The target was a YolD-like family protein from Paenibacillus, with the sequence: MIRKVDKNLLKKVKCQVGNKSIVVRSKPQLSVVELQVIICAINKSIEDHSPLWLKVFYTNYDRVLHGIVMTADYQLQQIEFRNIRDQSEWVKIENILNII

The starting binder was an antibody Fv, its heavy (H:) and light (L:) chains each numbered sequentially: VH: DVQLQESGPSLVKPSQTLSLTCSVTGDVDKKEVWSWIRKFPGNRLEYMGYVAAKGSTIYNPSLKSRISITRDTSKNQYYLDLNSVTTEDTATYYCANYTGTYWGQGTLVTVSA VL: DIVLTQSPATLSVTPGNSVSLSCRASQSIEEYLHWYQQKSHESPRLLIKAADDLESGIPSRFSGSGSGTDFTLSINSVETEDFGMYFCQQLYSFPATFGGGTKLEIK

All structures and binding effects described here were predicted by computation, and none was measured in a laboratory.

The first design made the edit L:Tyr32→Phe in CDR-L1. The tyrosine had hydrogen-bonded to the backbone of the target's Val64 and rested against its Val64, His66 and Ile84. The edit left the antibody a much weaker binder in the prediction, and the starting design remained the running best. No reliable pose emerged. Since only a hydroxyl had been removed, a bulky ring may have been poorly tolerated here unless it also offered the target's backbone a polar partner.

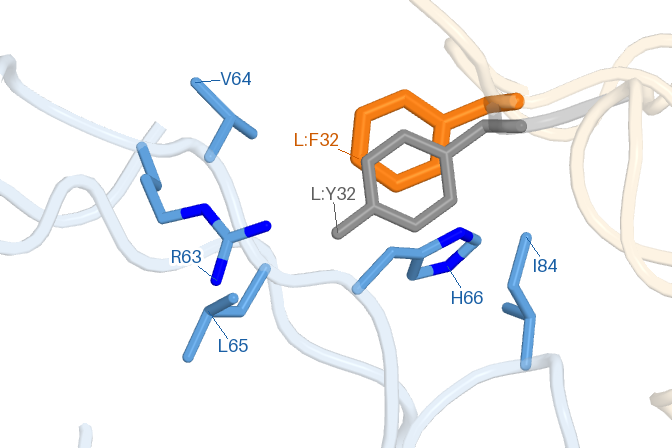
L:Tyr32→Phe, with the old side chain in gray, the new one in orange, and the target's Arg63, Val64, Leu65, His66 and Ile84 in blue. Each close-up shows one of several predicted models, with close polar atoms joined by dashes; the description keeps to bonds found in a majority of the models.

The second design made H:Ala53→Gly in CDR-H2, where the alanine had touched the target's Asp48 and shared a backbone-to-backbone hydrogen bond with it. The glycine form was predicted to grip the target far less tightly and was discarded. The complex could not be modelled with confidence. Glycine can make the same backbone bond, so the likely costs were lost packing and a more flexible loop.

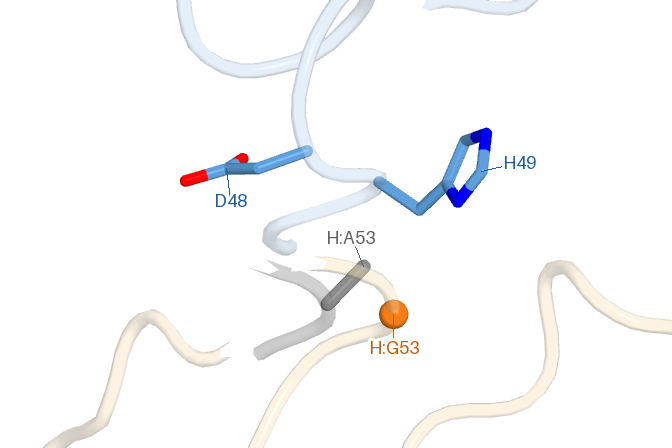
H:Ala53→Gly beside the target's Asp48 and His49.

The third design made H:Lys31→Arg in CDR-H1. The lysine had hydrogen-bonded to the backbone of the target's helical residues Ile46 and Glu47 while lying against its His49. For predicted binding, the edit was harmful, and it was not kept. No dependable pose was found. The charge was unchanged, which suggested that arginine's broad guanidinium group fitted this site less well than lysine's compact amine.

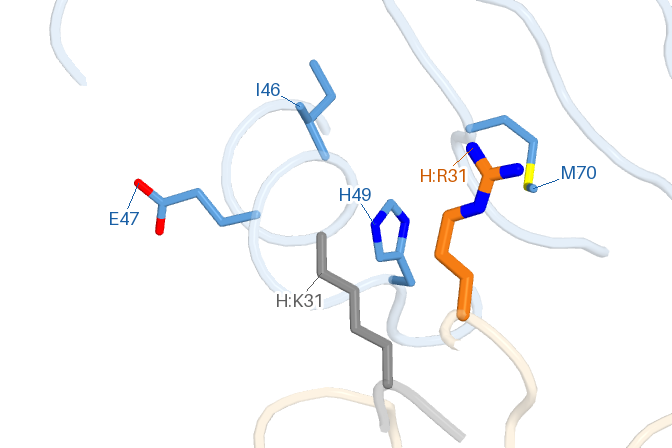
H:Lys31→Arg with the target's Ile46, Glu47, His49 and Met70.

The fourth design made L:Asp53→Thr in CDR-L2, where the aspartate had only grazed the target's Arg85. This left the antibody a stronger predicted binder, and the design became the running best. The threonine both hydrogen-bonded to Arg85 and packed against it, and L:Glu31 gained a salt bridge to the same arginine. A neutral side chain that fitted closely was apparently worth more than an opposite charge that scarcely made contact.

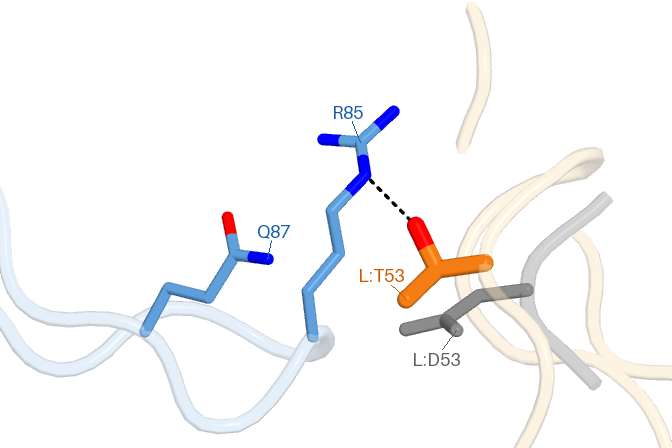
L:Asp53→Thr near the target's Arg85 and Gln87.

The fifth design combined L:Tyr32→Ser with L:Phe94→Tyr in CDR-L3. The old tyrosine had bonded to the backbone of the target's Val64 and packed against its Val64 and Ile84, while the phenylalanine had leaned on its Trp53. This form was predicted to grip the target more tightly, and both edits were carried forward. L:Ser32 merely brushed Ile84, L:Tyr94 kept the Trp53 contact, and L:Glu31 lost its bridge to Arg85. These contacts did not explain the gain. A small polar residue may have relieved crowding at L:32, but neither edit was tested alone.

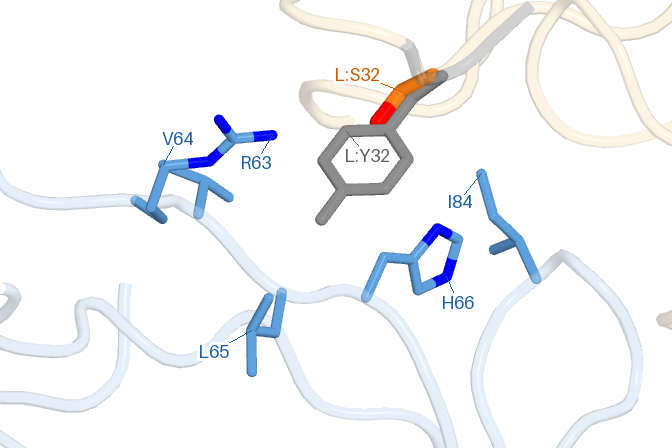
L:Tyr32→Ser among the target's Arg63, Val64, Leu65, His66 and Ile84.

The sixth design made H:Ala53→Tyr, replacing the alanine that touched the target's Asp48 and bonded to its backbone. For computed binding, the edit was essentially inconsequential, so the running best kept alanine. The tyrosine preserved both interactions, while H:Lys54 lost a salt bridge to the target's Glu47. The position seemed to have room for a large ring without disturbing the backbone bond.

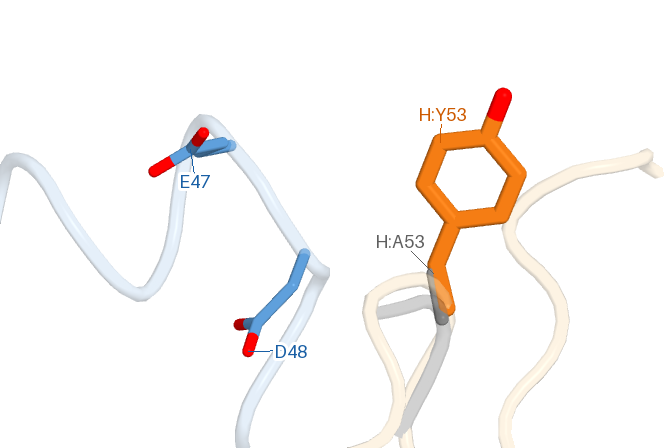
H:Ala53→Tyr beside the target's Glu47 and Asp48.

The seventh design made L:Glu30→Tyr in CDR-L1. The glutamate had formed a salt bridge with the target's Arg63, hydrogen-bonded to the backbone of its Val64, and packed against both. The edit left the antibody a far weaker predicted binder and was dropped. No trustworthy pose resulted. A bulky, neutral ring probably could not replace a carboxylate beside this positively charged stretch of strand.

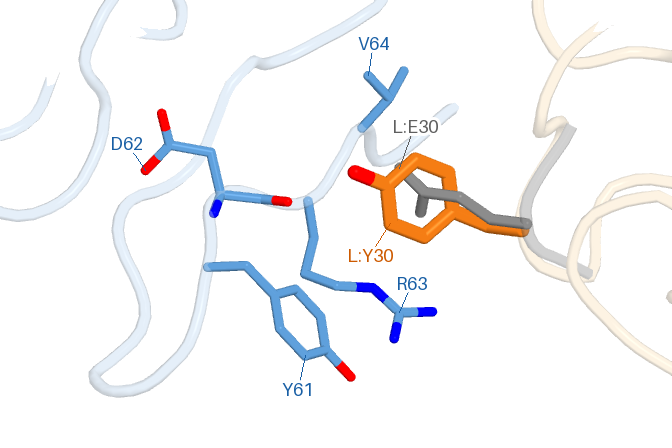
L:Glu30→Tyr, overlaid on the earlier design's pose, with the target's Tyr61, Asp62, Arg63 and Val64.

The eighth design paired H:Tyr98→Arg in CDR-H3 with L:Tyr94→Asn. H:Tyr98 had packed against the target's Pro51 and His66 and hydrogen-bonded to that histidine, and L:Tyr94 had rested on its Trp53. This form gripped the target far less tightly in the model and was set aside. The pose shifted, with the arginine touching the target's Ile68, bonding to its Asn83 backbone and pairing with its Asp86, while the asparagine found no lasting partner. Salt bridges also appeared to the target's Glu80 and Arg82, but contacts with its Ile46, His49 and Pro51 were lost. The new charge pairs apparently did not make up for the aromatic packing.

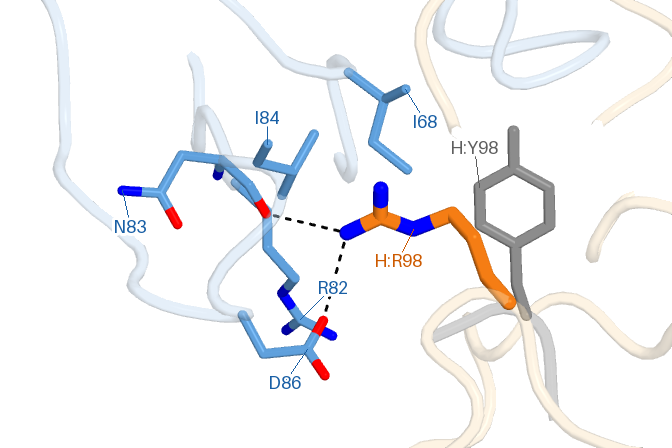
H:Tyr98→Arg, with the old binder overlaid on the new pose, near the target's Ile68, Arg82, Asn83, Ile84 and Asp86.

The ninth design combined H:Ala53→Tyr and H:Ile58→Leu in CDR-H2 with L:Asp52→Asn in CDR-L2. The alanine had engaged the target's Asp48, the isoleucine had made no consistent contact, and the aspartate had formed a salt bridge with the target's Arg85. For predicted binding, the combination was beneficial, and it became the running best. H:Tyr53 retained the Asp48 contacts, H:Leu58 skimmed the target's Trp53, and L:Asn52 hardly reached Arg85. L:Glu31 switched its salt bridge from the target's Arg63 to Arg85, while H:Lys54 lost its bridge to the target's Glu47 and H:Ser56 its bond to the target's Lys44. The contacts gave no clear reason for the gain. Because H:Tyr53 alone had changed little, the other edits or the combination were probably responsible.

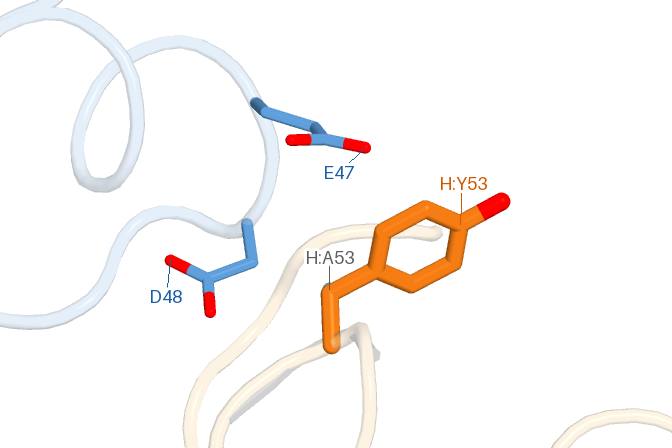
H:Ala53→Tyr in the ninth design, with the target's Glu47 and Asp48.

The tenth design made H:Ser56→Val, H:Tyr98→Pro and L:Thr53→Gly. The old residues had hydrogen-bonded to the target's Asp48, His66 and Arg85, respectively, with the tyrosine also packing against its Pro51 and His66, and the threonine against Arg85. The edits left the antibody a much weaker binder by computation, and none was kept. The antibody could not be placed reliably. Each edit removed a hydroxyl, and proline and glycine may also have altered loop shape, so no single cause could be assigned.

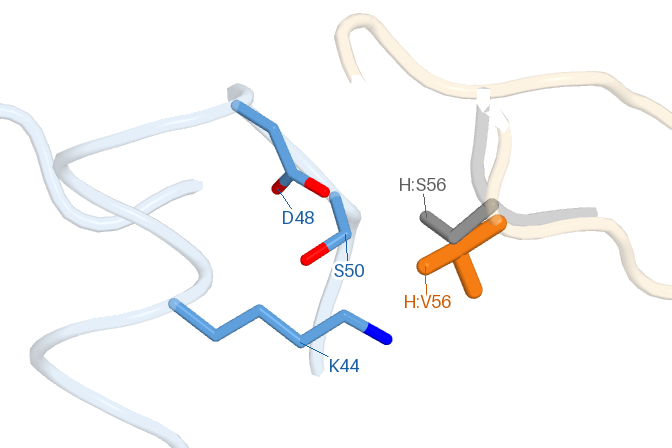
H:Ser56→Val, overlaid on the earlier design's pose, with the target's Lys44, Asp48 and Ser50.

The eleventh design made H:Leu58→Lys, where the leucine had lightly touched the target's Trp53. The lysine form was expected to grip the target about as tightly, and the running best kept leucine. Lysine made the same glancing contact, while H:Lys54 regained its bridge to the target's Glu47 and H:Ser56 its bond to the target's Lys44. The position probably lay at the rim of the interface, where side-chain chemistry mattered little.

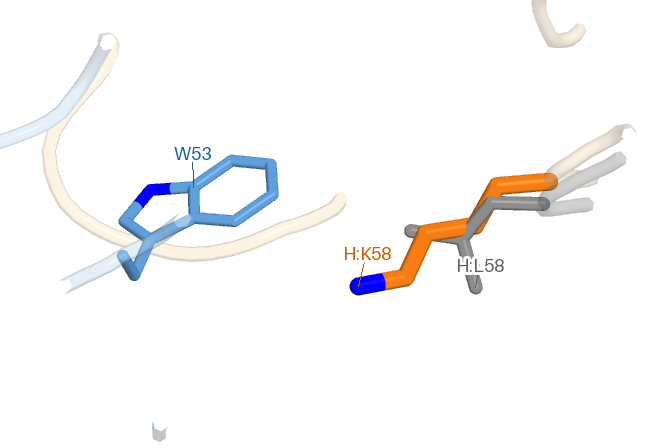
H:Leu58→Lys near the target's Trp53.

The twelfth design joined H:Tyr50→Phe in CDR-H2 with L:Leu91→Lys in CDR-L3. The tyrosine had lain against the target's Pro51. The leucine had packed against the target's His66 and used its own backbone to bond to that residue and to Trp53. For modelled binding, the pair was very harmful and was rejected. No convincing pose emerged. Burying a charge beside His66 was a plausible cause, although the lost tyrosine hydroxyl could also have mattered.

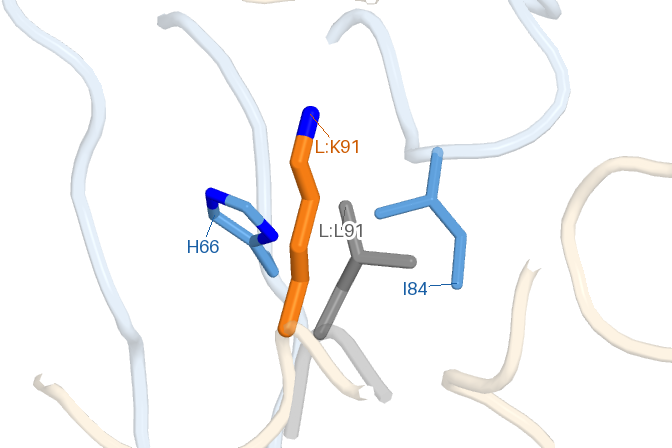
L:Leu91→Lys beside the target's His66 and Ile84.

The thirteenth design restored two starting residues through H:Tyr53→Ala and L:Ser32→Tyr. The tyrosine had engaged the target's Asp48, and the serine had just reached its Ile84. The reversions left the antibody a weaker predicted binder and were not adopted. Alanine kept the Asp48 contacts, and L:Tyr32 bonded to the target's Arg63 and Val64 backbone while packing against Val64 and Ile84. Several polar contacts returned elsewhere, but L:Leu91 lost its backbone bond to the target's Trp53. The larger residue at L:32 may have nudged CDR-L3, though the two edits were not separated.

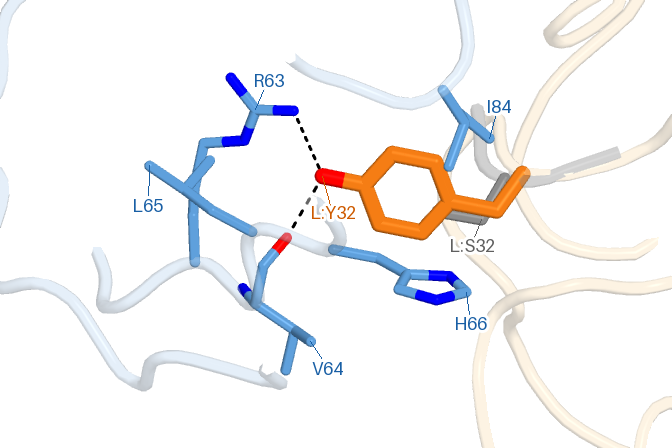
L:Ser32→Tyr among the target's Arg63, Val64, Leu65, His66 and Ile84.

The fourteenth design made H:Tyr98→Ser alone, replacing the residue that lay against the target's Pro51 and His66 and bonded to the latter. The serine form was predicted to hold the target far less tightly, so tyrosine stayed. Serine made no persistent contact, presumably because it was too short to deliver its hydroxyl or to fill the space left by the ring.

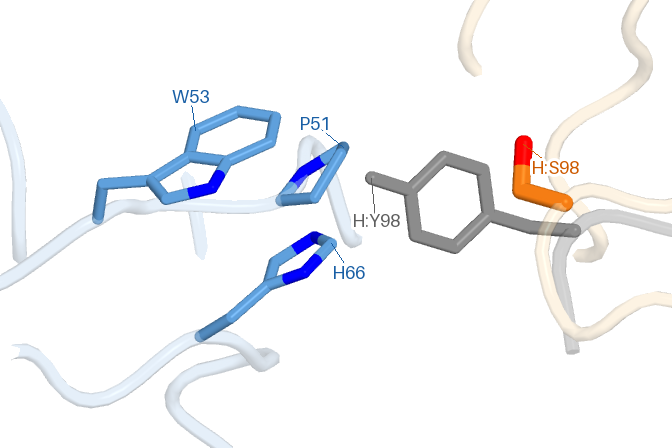
H:Tyr98→Ser with the target's Pro51, Trp53 and His66.

The fifteenth design combined H:Lys31→Arg, H:Tyr53→Arg and, in CDR-L3, L:Tyr92→Phe. On the target, H:Lys31 had bonded to the Ile46 backbone and touched His49, H:Tyr53 had engaged Asp48, and L:Tyr92 had packed against Val64 while its backbone bonded to Trp53. For predicted binding, the set was very harmful and was discarded. H:Arg31 touched His49 and bonded to it through its own backbone, but lost the Ile46 bond. H:Arg53 kept the backbone bond to Asp48 and added one to the target's Glu47 backbone, but no longer packed against Asp48. Since L:Phe92 preserved its contacts, suspicion fell on the arginines, of which H:Arg31 had already been unfavorable alone.

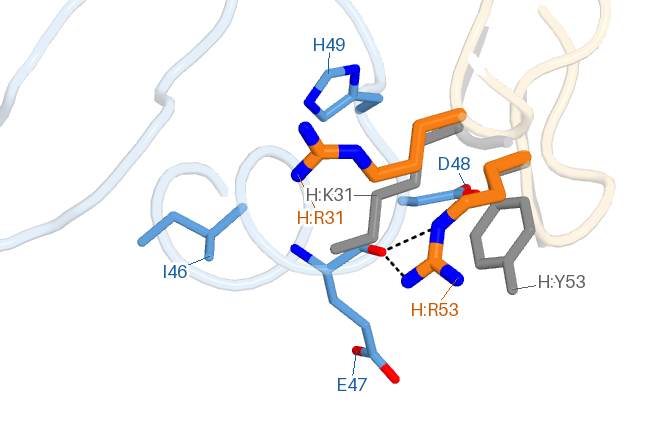
H:Lys31→Arg and H:Tyr53→Arg along the target's Ile46, Glu47, Asp48 and His49.

The sixteenth design paired H:Lys31→Asn with H:Ser56→Thr. The lysine had contacted the target's Ile46 backbone and His49, and the serine had hydrogen-bonded to its Asp48. The pair left the antibody a far weaker binder in the model and was not retained. Threonine kept that bond, added one to the target's Lys44, and packed against its Lys44 and Ser50. Asparagine still touched His49 but made no bond to Ile46, while H:Val33 lost its packing against His49 and H:Tyr53 against Asp48. Asparagine was perhaps too short, or threonine's extra methyl group may have displaced its neighbors.

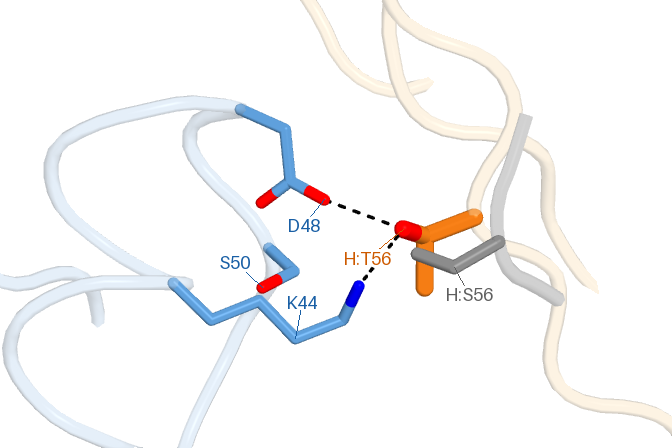
H:Ser56→Thr with the target's Lys44, Asp48 and Ser50.

The seventeenth design made H:Tyr53→Trp and H:Tyr98→Phe, at the residues facing the target's Asp48 and its Pro51 and His66, respectively. This form was computed to grip the target less tightly, and the running best stood. H:Trp53 preserved the Asp48 contacts, and H:Phe98 kept its packing but lacked the hydrogen bond to His66. H:Val33 gained contact with Pro51, while H:Lys31 lost its bond to the target's Ile46. The missing hydroxyl at H:98 was a likely contributor, but the tryptophan could not be excluded.

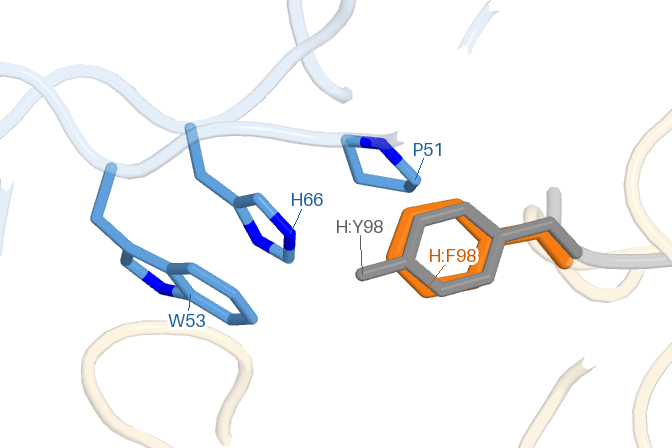
H:Tyr98→Phe with the target's Pro51, Trp53 and His66.

The eighteenth design made L:Tyr92→Glu, where the tyrosine had rested against the target's Val64 and bonded through its backbone to the target's Trp53. For predicted binding, the edit was harmful, and tyrosine was kept. Glutamate maintained both interactions, and H:Ser56 gained a bond to the target's Lys44, so the contacts did not account for the decline. A charged side chain may simply have been a poorer neighbor for the nonpolar valine.

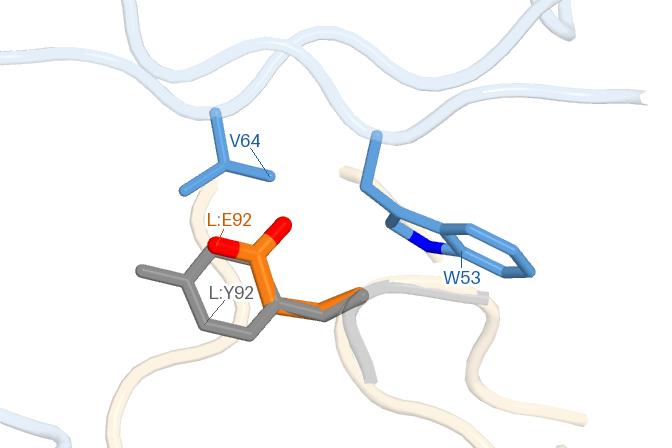
L:Tyr92→Glu beside the target's Trp53 and Val64.

The best design overall was the ninth, which was predicted to bind far better than the start. It carried H:Ala53→Tyr, H:Ile58→Leu, L:Tyr32→Ser, L:Asp52→Asn, L:Asp53→Thr and L:Phe94→Tyr, and its interface was modelled with confidence.

Its sequence was: VH: DVQLQESGPSLVKPSQTLSLTCSVTGDVDKKEVWSWIRKFPGNRLEYMGYVAYKGSTLYNPSLKSRISITRDTSKNQYYLDLNSVTTEDTATYYCANYTGTYWGQGTLVTVSA VL: DIVLTQSPATLSVTPGNSVSLSCRASQSIEESLHWYQQKSHESPRLLIKAANTLESGIPSRFSGSGSGTDFTLSINSVETEDFGMYFCQQLYSYPATFGGGTKLEIK

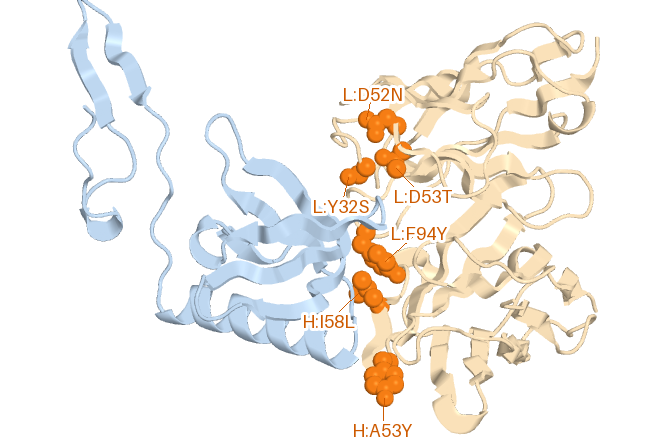
The whole final complex, with the target in pale blue, the binder in pale orange, and side chains that differ from the start as orange spheres.

At the target's Pro51, Trp53, Val64 and His66, the predictions favored aromatic and nonpolar packing reinforced by hydrogen bonds. The clearest case was tyrosine at H:98, since every design that replaced it fared worse. A ring was preferred to an acid at L:92. H:Tyr50, L:Leu91 and L:Tyr94 completed this patch, although they were changed only alongside other edits.

Along the target's Ile46 to Ser50, the predictions favored lysine at H:31 to reach the helix backbone, tyrosine or alanine at H:53 to pack against Asp48 and, less certainly, serine at H:56. On the light chain, they favored glutamate at L:30 beside the target's Arg63, threonine at L:53 against its Arg85, and probably a small polar residue at L:32. H:58 accepted either leucine or lysine.

The predictions argued against arginine at H:31, glycine at H:53, a short side chain at H:98, tyrosine at L:30 and phenylalanine at L:32. Additional salt bridges did not reliably improve predicted binding, particularly when close packing or a hydrogen bond to the target's backbone was lost in exchange.